A methionine sits on a strand of our target, a DUF3768 domain-containing protein from Roseobacteraceae, offering both a backbone to hydrogen-bond with and a greasy side chain to lean on. The starting design, a 77-residue minibinder, lays its second strand alongside it and its second helix against a nearby target helix.

Target: MAQSDFILTEEEQDAARIGQIAAQNDAFRTSGGQDRVVKGQLVMTRGVAALSPDVIGMLVQRLVTFDDFTEENDPYGDHCFGVIRFCEAGTEHRFFWKIDLFDVAYQFGSEDAANAEVTRRVLTLMLPEEY

Starting binder: QLPLTVVRIKLPKRPDYYEKREGETEEERRERYRAYYRRRYPDGAPEIEAVVLTAEHAIEFLKAAGFKNPRAILGLV

A model of the two together, with the target as the first chain:
Amino acid sequence: MAQSDFILTEEEQDAARIGQIAAQNDAFRTSGGQDRVVKGQLVMTRGVAALSPDVIGMLVQRLVTFDDFTEENDPYGDHCFGVIRFCEAGTEHRFFWKIDLFDVAYQFGSEDAANAEVTRRVLTLMLPEEY
Amino acid sequence: QLPLTVVRIKLPKRPDYYEKREGETEEERRERYRAYYRRRYPDGAPEIEAVVLTAEHAIEFLKAAGFKNPRAILGLV
Repeated sequence: MAQSDFILTEEEQDAARIGQIAAQNDAFRTSGGQDRVVKGQLVMTRGVAALSPDVIGMLVQRLVTFDDFTEENDPYGDHCFGVIRFCEAGTEHRFFWKIDLFDVAYQFGSEDAANAEVTRRVLTLMLPEEY
Repeated sequence: QLPLTVVRIKLPKRPDYYEKREGETEEERRERYRAYYRRRYPDGAPEIEAVVLTAEHAIEFLKAAGFKNPRAILGLV
């Protein structure tokens, strides 16, 4: 084995860190905010909260199962934003979700985004016009 | 119907915290991100009102949508 296979380059270290952040974002989102290690809040804007309960339920299911990460929506590969579309009763619905990473007091950005112990997430479900 | 809790949350614009700089340590990179937030939002990030979506609310919404396994969808055991 070449020595480079055991010594990470700077680019490989950054990719590993971004993958760590993405995995934590995924754990938070796919658990509906209930992960034991990756902590935070799951919230809806007023516009989302005003929708009928069945539409919100469809949105929640699509959020938890979301896997449509593209270079346009996820250019850094950290899985912190997505666009959800579905039709319900003949009406097309389009939503954004995003995860913001804060310190434990929810006051400033996280001091170490890959360290769940010092990071708190807020996942916000919103209408596109509320972004 | 479960009562809804309204909270105020910060909705910041996403920082460029993943951009690398040559020779920067990880601790220096973190401090640069903290400095960015303080500079961009000296009085704190803009706040909006939002509704908390608890596990109990999510279960009720999933039921309303017709899903028969809401706890499994949320990964609850």

All structures and effects on binding here come from computational prediction, not from a laboratory. Each trial edits the best design so far, called the parent.

## Trial 1: Y33Q/V51F

Binder Y33, in the first helix, has no steady target contact. V51, on the second strand, pairs backbones with target M44 and packs against M44 and A49. The Y33Q/V51F variant is predicted to engage the target more strongly than the starting design, and becomes the parent.

The pose shifts. F51 keeps the backbone bond and lies across target T45, R46 and A49, while Q33 stays off the interface. The ring's broader reach may explain the gain, though neither edit is tested alone.

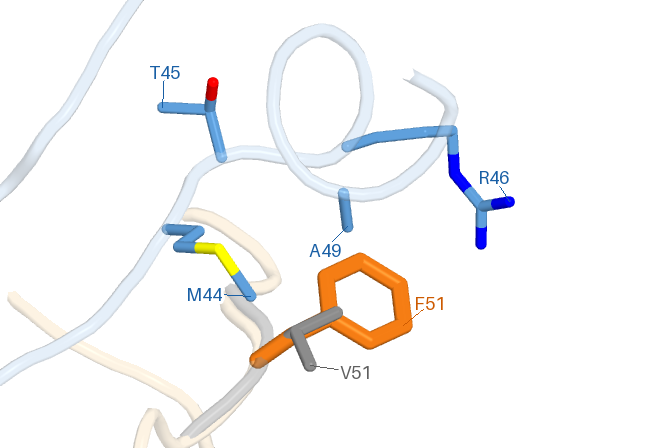
V51F beside target M44, T45, R46 and A49, with the old side chain gray, the new one orange and target residues blue. These views use one predicted model apiece and draw its polar contacts as dashes; the description keeps to bonds found in a majority of the models.

## Trial 2: R29Y/A50W

Binder R29, in the first helix, touches target Y76 and forms a salt bridge with D78. A50, on the second strand, rests on target V43. Set against the parent, R29Y/A50W is inferior in predicted binding.

W50 reaches target T124 as well as V43, but Y29 loses steady contact and the pose moves. The missing charge pair may outweigh the extra packing.

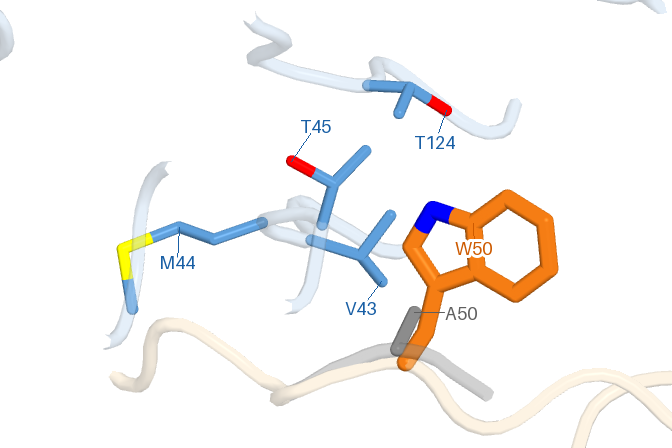
A50W with target V43, M44, T45 and T124.

## Trial 3: I9F/P12E

In the binder's long loop, I9 packs on target V122 and T124, while P12 touches D100 and hydrogen-bonds to K98 through its backbone. For modelled binding, I9F/P12E is harmful.

In a shifted pose, F9 moves to target F102 and E12 holds nothing steadily. A glutamate may be unwelcome beside the target's acidic D100, though either edit could be responsible.

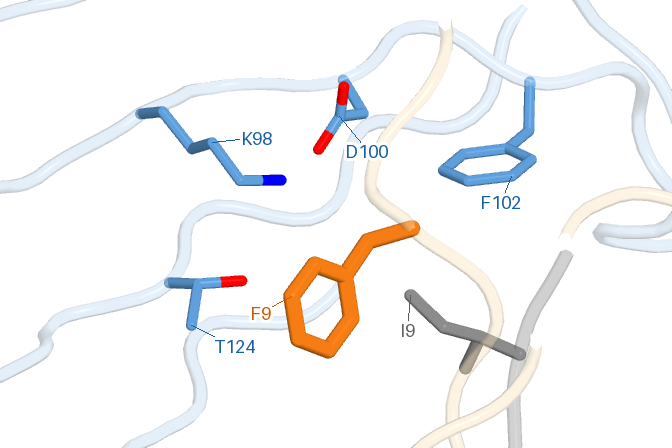
I9F near target K98, D100, F102 and T124, with the old binder laid onto the new pose.

## Trial 4: P12S/A55D

Binder P12 again starts against target K98 and D100, and A55, in the second helix, touches target Q34. The prediction makes P12S/A55D a likely setback.

S12 hydrogen-bonds to K98 and D100, and D55 still meets Q34, but the pose shifts and binder K20 leaves target P75 and Y76. The new bonds may not repay the cost of shedding water.

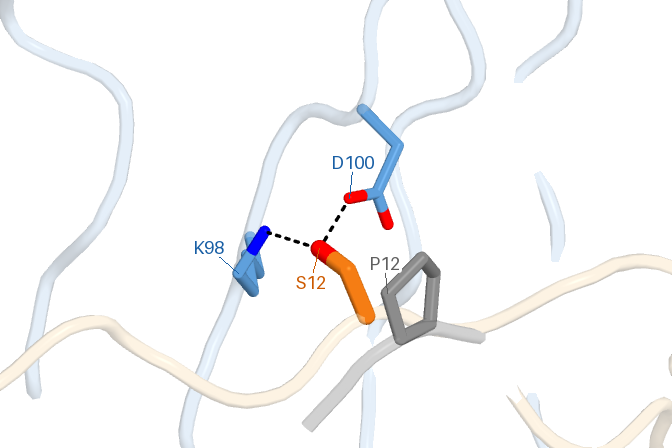
P12S with target K98 and D100.

## Trial 5: I9V/L62I

Binder I9 lies on target V122 and T124, and L62, in the second helix, on V60 and Q61. Carrying I9V/L62I, the binder is expected to bind worse than the parent.

V9 trades T124 for V43, and I62 keeps only V60. Both remain hydrophobic, so shape may be the issue: valine is shorter, and isoleucine branches closer to the backbone than leucine.

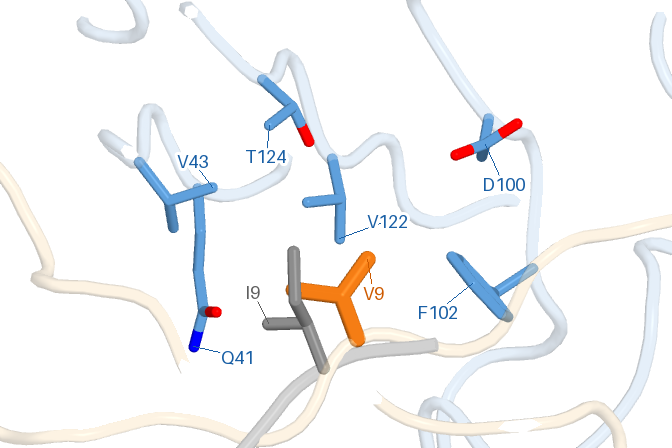
I9V among target Q41, V43, D100, F102, V122 and T124.

## Trial 6: R29Y/A64M

Binder R29 contacts target Y76 and D78, while A64, in the second helix, sits on target P53. The R29Y/A64M variant is computed to engage the target less strongly than the parent.

M64 finds no partner beyond P53, and Y29 again lacks steady contact. Both R29Y variants lose the salt bridge and fare worse, which casts suspicion on the tyrosine without isolating it.

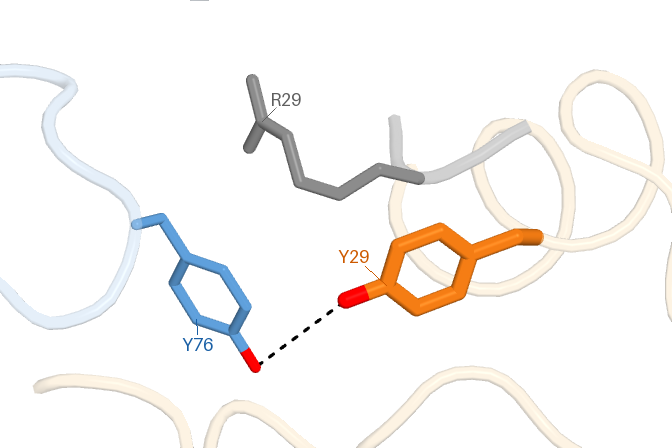
R29Y near target Y76, with the old binder laid onto the new pose.

## Trial 7: P12W

Here the only edit replaces binder P12, the loop residue against target K98 and D100. Compared with the parent, P12W has superior predicted binding, and it is carried forward as the new parent.

W12 packs on target Y131 and the pose rearranges. Binder R8 now hydrogen-bonds to target Q41 and leans on Y106, and binder K10 bonds to the backbone of target E130. Although binder I9 leaves V122, the aromatic pairing plausibly anchors the loop in a better position.

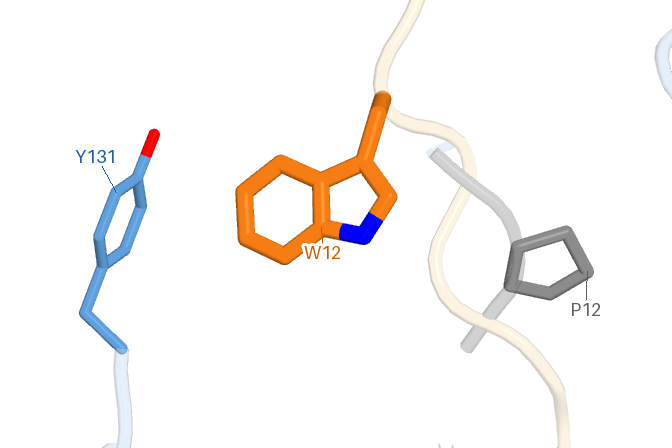
P12W with target Y131, the old binder laid onto the new pose.

## Trial 8: L62D

Binder L62 packs against V60 and Q61 on the target helix. For predicted binding, L62D is very harmful.

D62 only grazes target G57, the pose shifts, and binder R8 and K10 lose their new hydrogen bonds. A short, charged side chain probably cannot replace leucine's cover over the valine.

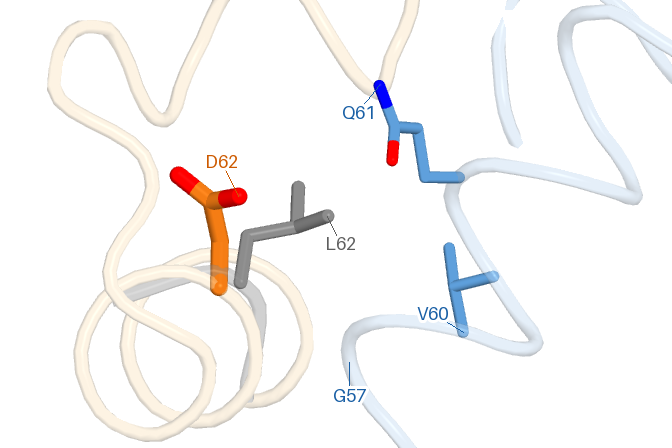
L62D near target G57, V60 and Q61.

## Trial 9: K10R/F61R

Binder K10 bonds to the backbone of target E130, and F61, in the second helix, covers target P53 and I56. In the model, K10R/F61R is a major setback.

The pose shifts, and R10 ends up on target Q107. R61 still touches P53 and I56, but brings a charge to a nonpolar patch. That mismatch or the lost E130 bond could be costly.

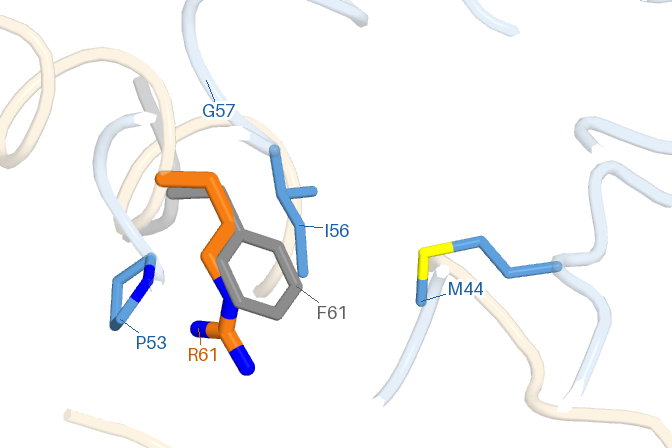
F61R with target M44, P53, I56 and G57.

## Trial 10: R14D/F61Y

Binder R14, in the long loop, rests on target Y76, while F61 covers P53 and I56. With R14D/F61Y, the binder is predicted to bind far worse than the parent.

D14 has no steady contact in the altered pose, whereas Y61 keeps its partners and adds target M44. The charge reversal may hurt, given the nearby target D78, but tyrosine's hydroxyl cannot be cleared of blame.

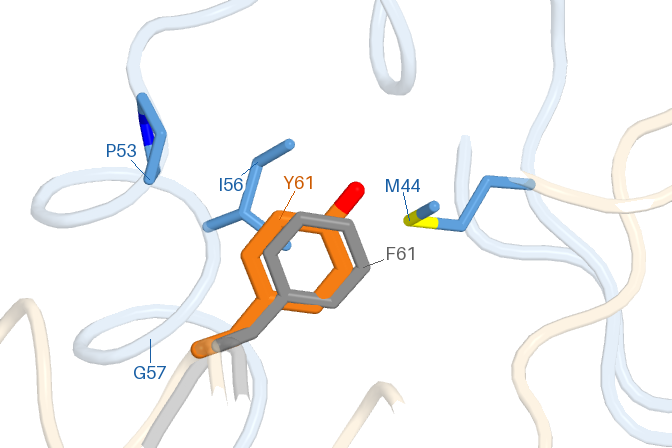
F61Y with target M44, P53, I56 and G57.

## Trial 11: W12S/Y18R

In the long loop, binder W12 packs on target Y131, and Y18 on G109. The W12S/Y18R variant is expected to engage the target much less strongly than the parent.

S12 bonds to target K98 and D100, and R18 moves to target E72 as the pose changes. Removing both rings may leave the loop poorly anchored.

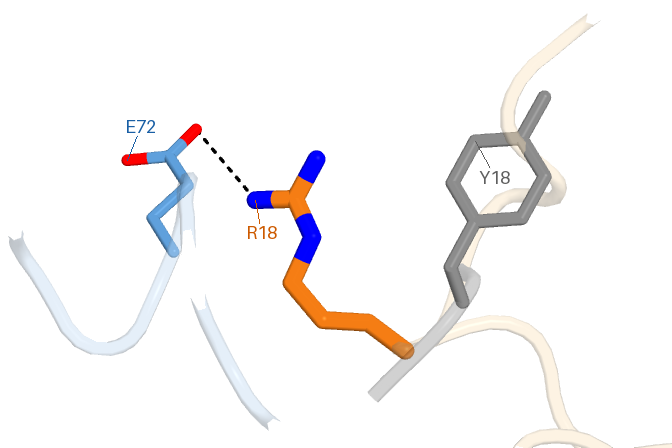
Y18R near target E72, with the old binder laid onto the new pose.

## Trial 12: F61A/A65L

In the second helix, binder F61 covers target P53 and I56, and A65 nestles against D54, G57 and M58. Next to the parent, F61A/A65L is far inferior in computed binding.

No reliable pose emerges, so there are no new contacts to read. One guess is that alanine leaves a hollow while leucine crowds the close approach to G57.

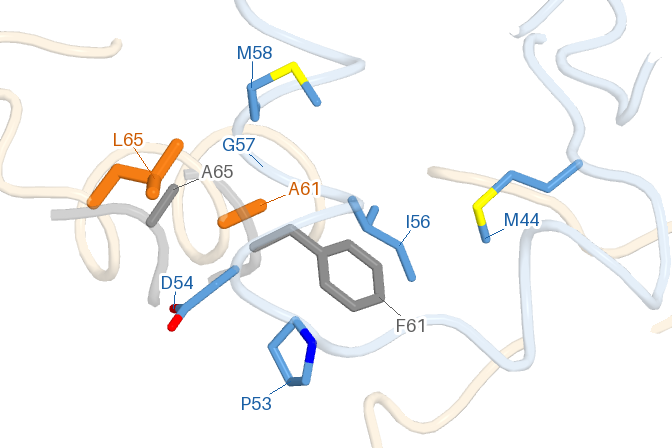
F61A/A65L with target M44, P53, D54, I56, G57 and M58.

## Trial 13: P15L/Y18R

Binder P15, in the long loop, just brushes target D78, L101 and A113, while Y18 lies on G109. For modelled binding, P15L/Y18R is severely harmful.

The pose moves, and neither new residue holds the target steadily. Proline may have shaped the loop, and glycine leaves a flat surface that could suit a ring, but these effects cannot be separated.

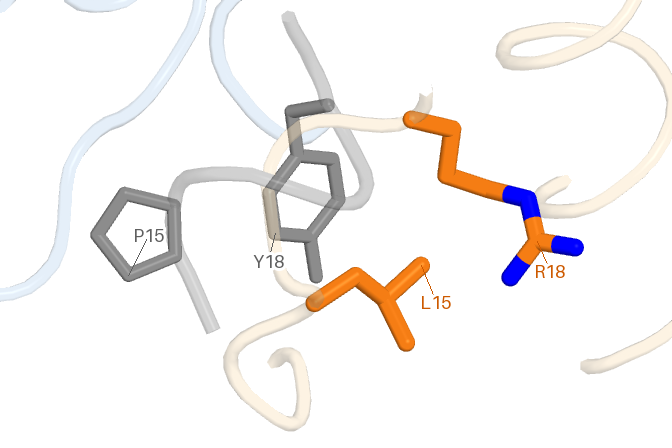
P15L/Y18R, with the old binder laid onto the new pose and no target residue close enough to draw.

## Trial 14: P46R

Binder P46 sits in a loop before the second strand, without steady target contact. P46R is predicted to be a large setback.

The new arginine bonds to the backbone of target E130, but the pose shifts, binder K10 loses its bond there, and binder R8 leaves target Q41 and Y106. The added contact seems to come at the expense of a better arrangement.

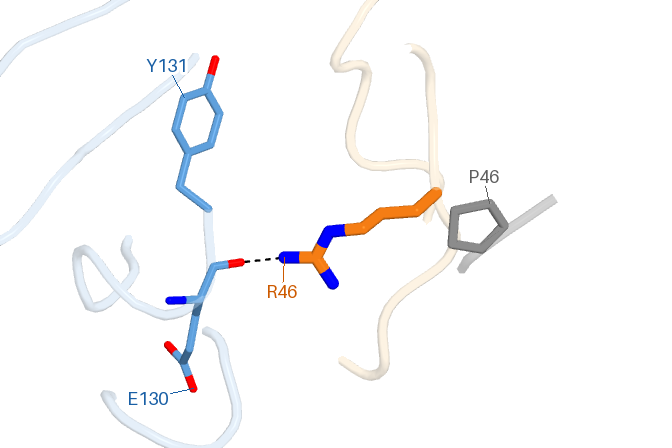
P46R with target E130 and Y131.

## Trial 15: Y41P

Binder Y41, in the loop after the first helix, also has no steady target contact. Carrying Y41P, the binder is computed to bind far worse than the parent.

P41 only skims target Q107, yet the pose changes and binder R8 and K10 lose their bonds. Local contacts don't explain this; proline may distort the binder's own backbone.

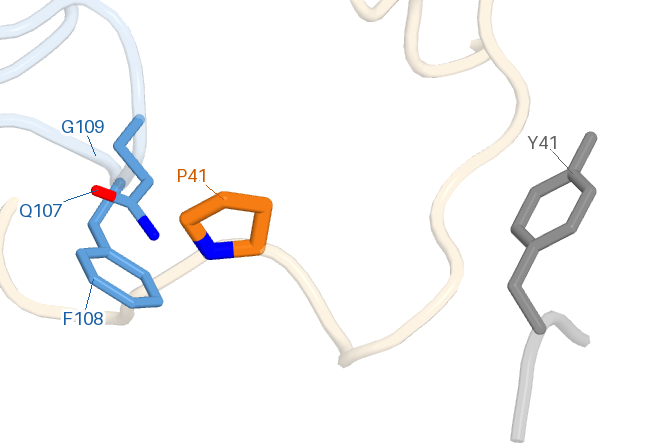
Y41P near target Q107, F108 and G109, with the old binder laid onto the new pose.

## Trial 16: W12S

Binder W12, packed on target Y131, is now replaced on its own. The W12S variant is predicted to engage the target far less strongly than the parent.

S12 hydrogen-bonds to target K98 and D100, but the pose shifts and the Y131 packing disappears, along with the bonds from binder R8 and K10. This supports the idea that tryptophan holds the loop in place.

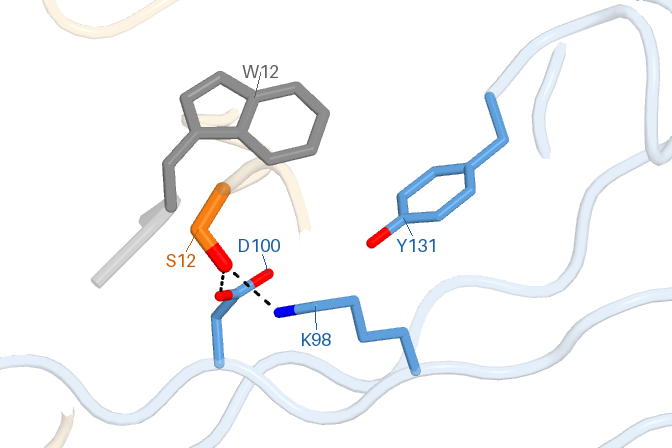
W12S with target K98, D100 and Y131.

## What this target wants

The best design comes from trial 7. It carries P12W/Y33Q/V51F and has a confidently modelled interface, with far better predicted binding than the start.

Final binder: QLPLTVVRIKLWKRPDYYEKREGETEEERRERQRAYYRRRYPDGAPEIEAFVLTAEHAIEFLKAAGFKNPRAILGLV

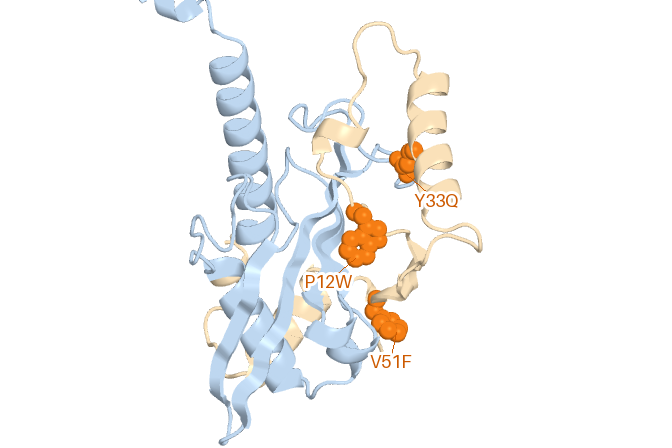
The final complex, with the target pale blue, the binder pale orange and side chains that differ from the start as orange spheres.

In the long loop, the predictions favor a large aromatic at binder position 12, against target Y131, with R8 reaching target Q41 and K10 reaching E130. In the first helix, binder R29 now pairs with target E111, and Q33 meets target F108 and G109.

At the strand edge, the favored design pairs the backbones of binder F51 and L53 with target M44 and L42. Against the target helix, the predictions favor leucine at binder position 62, over V60. Phenylalanine at 61 and a small residue at 65 also look worth keeping, though that evidence comes from paired edits.

They argue against a negative charge at binder position 62, serine at 12, and the tested changes at Y41 and P46, which shape the outcome without steadily touching the target. Above all, they disfavor edits that gain a local contact while unseating the long loop.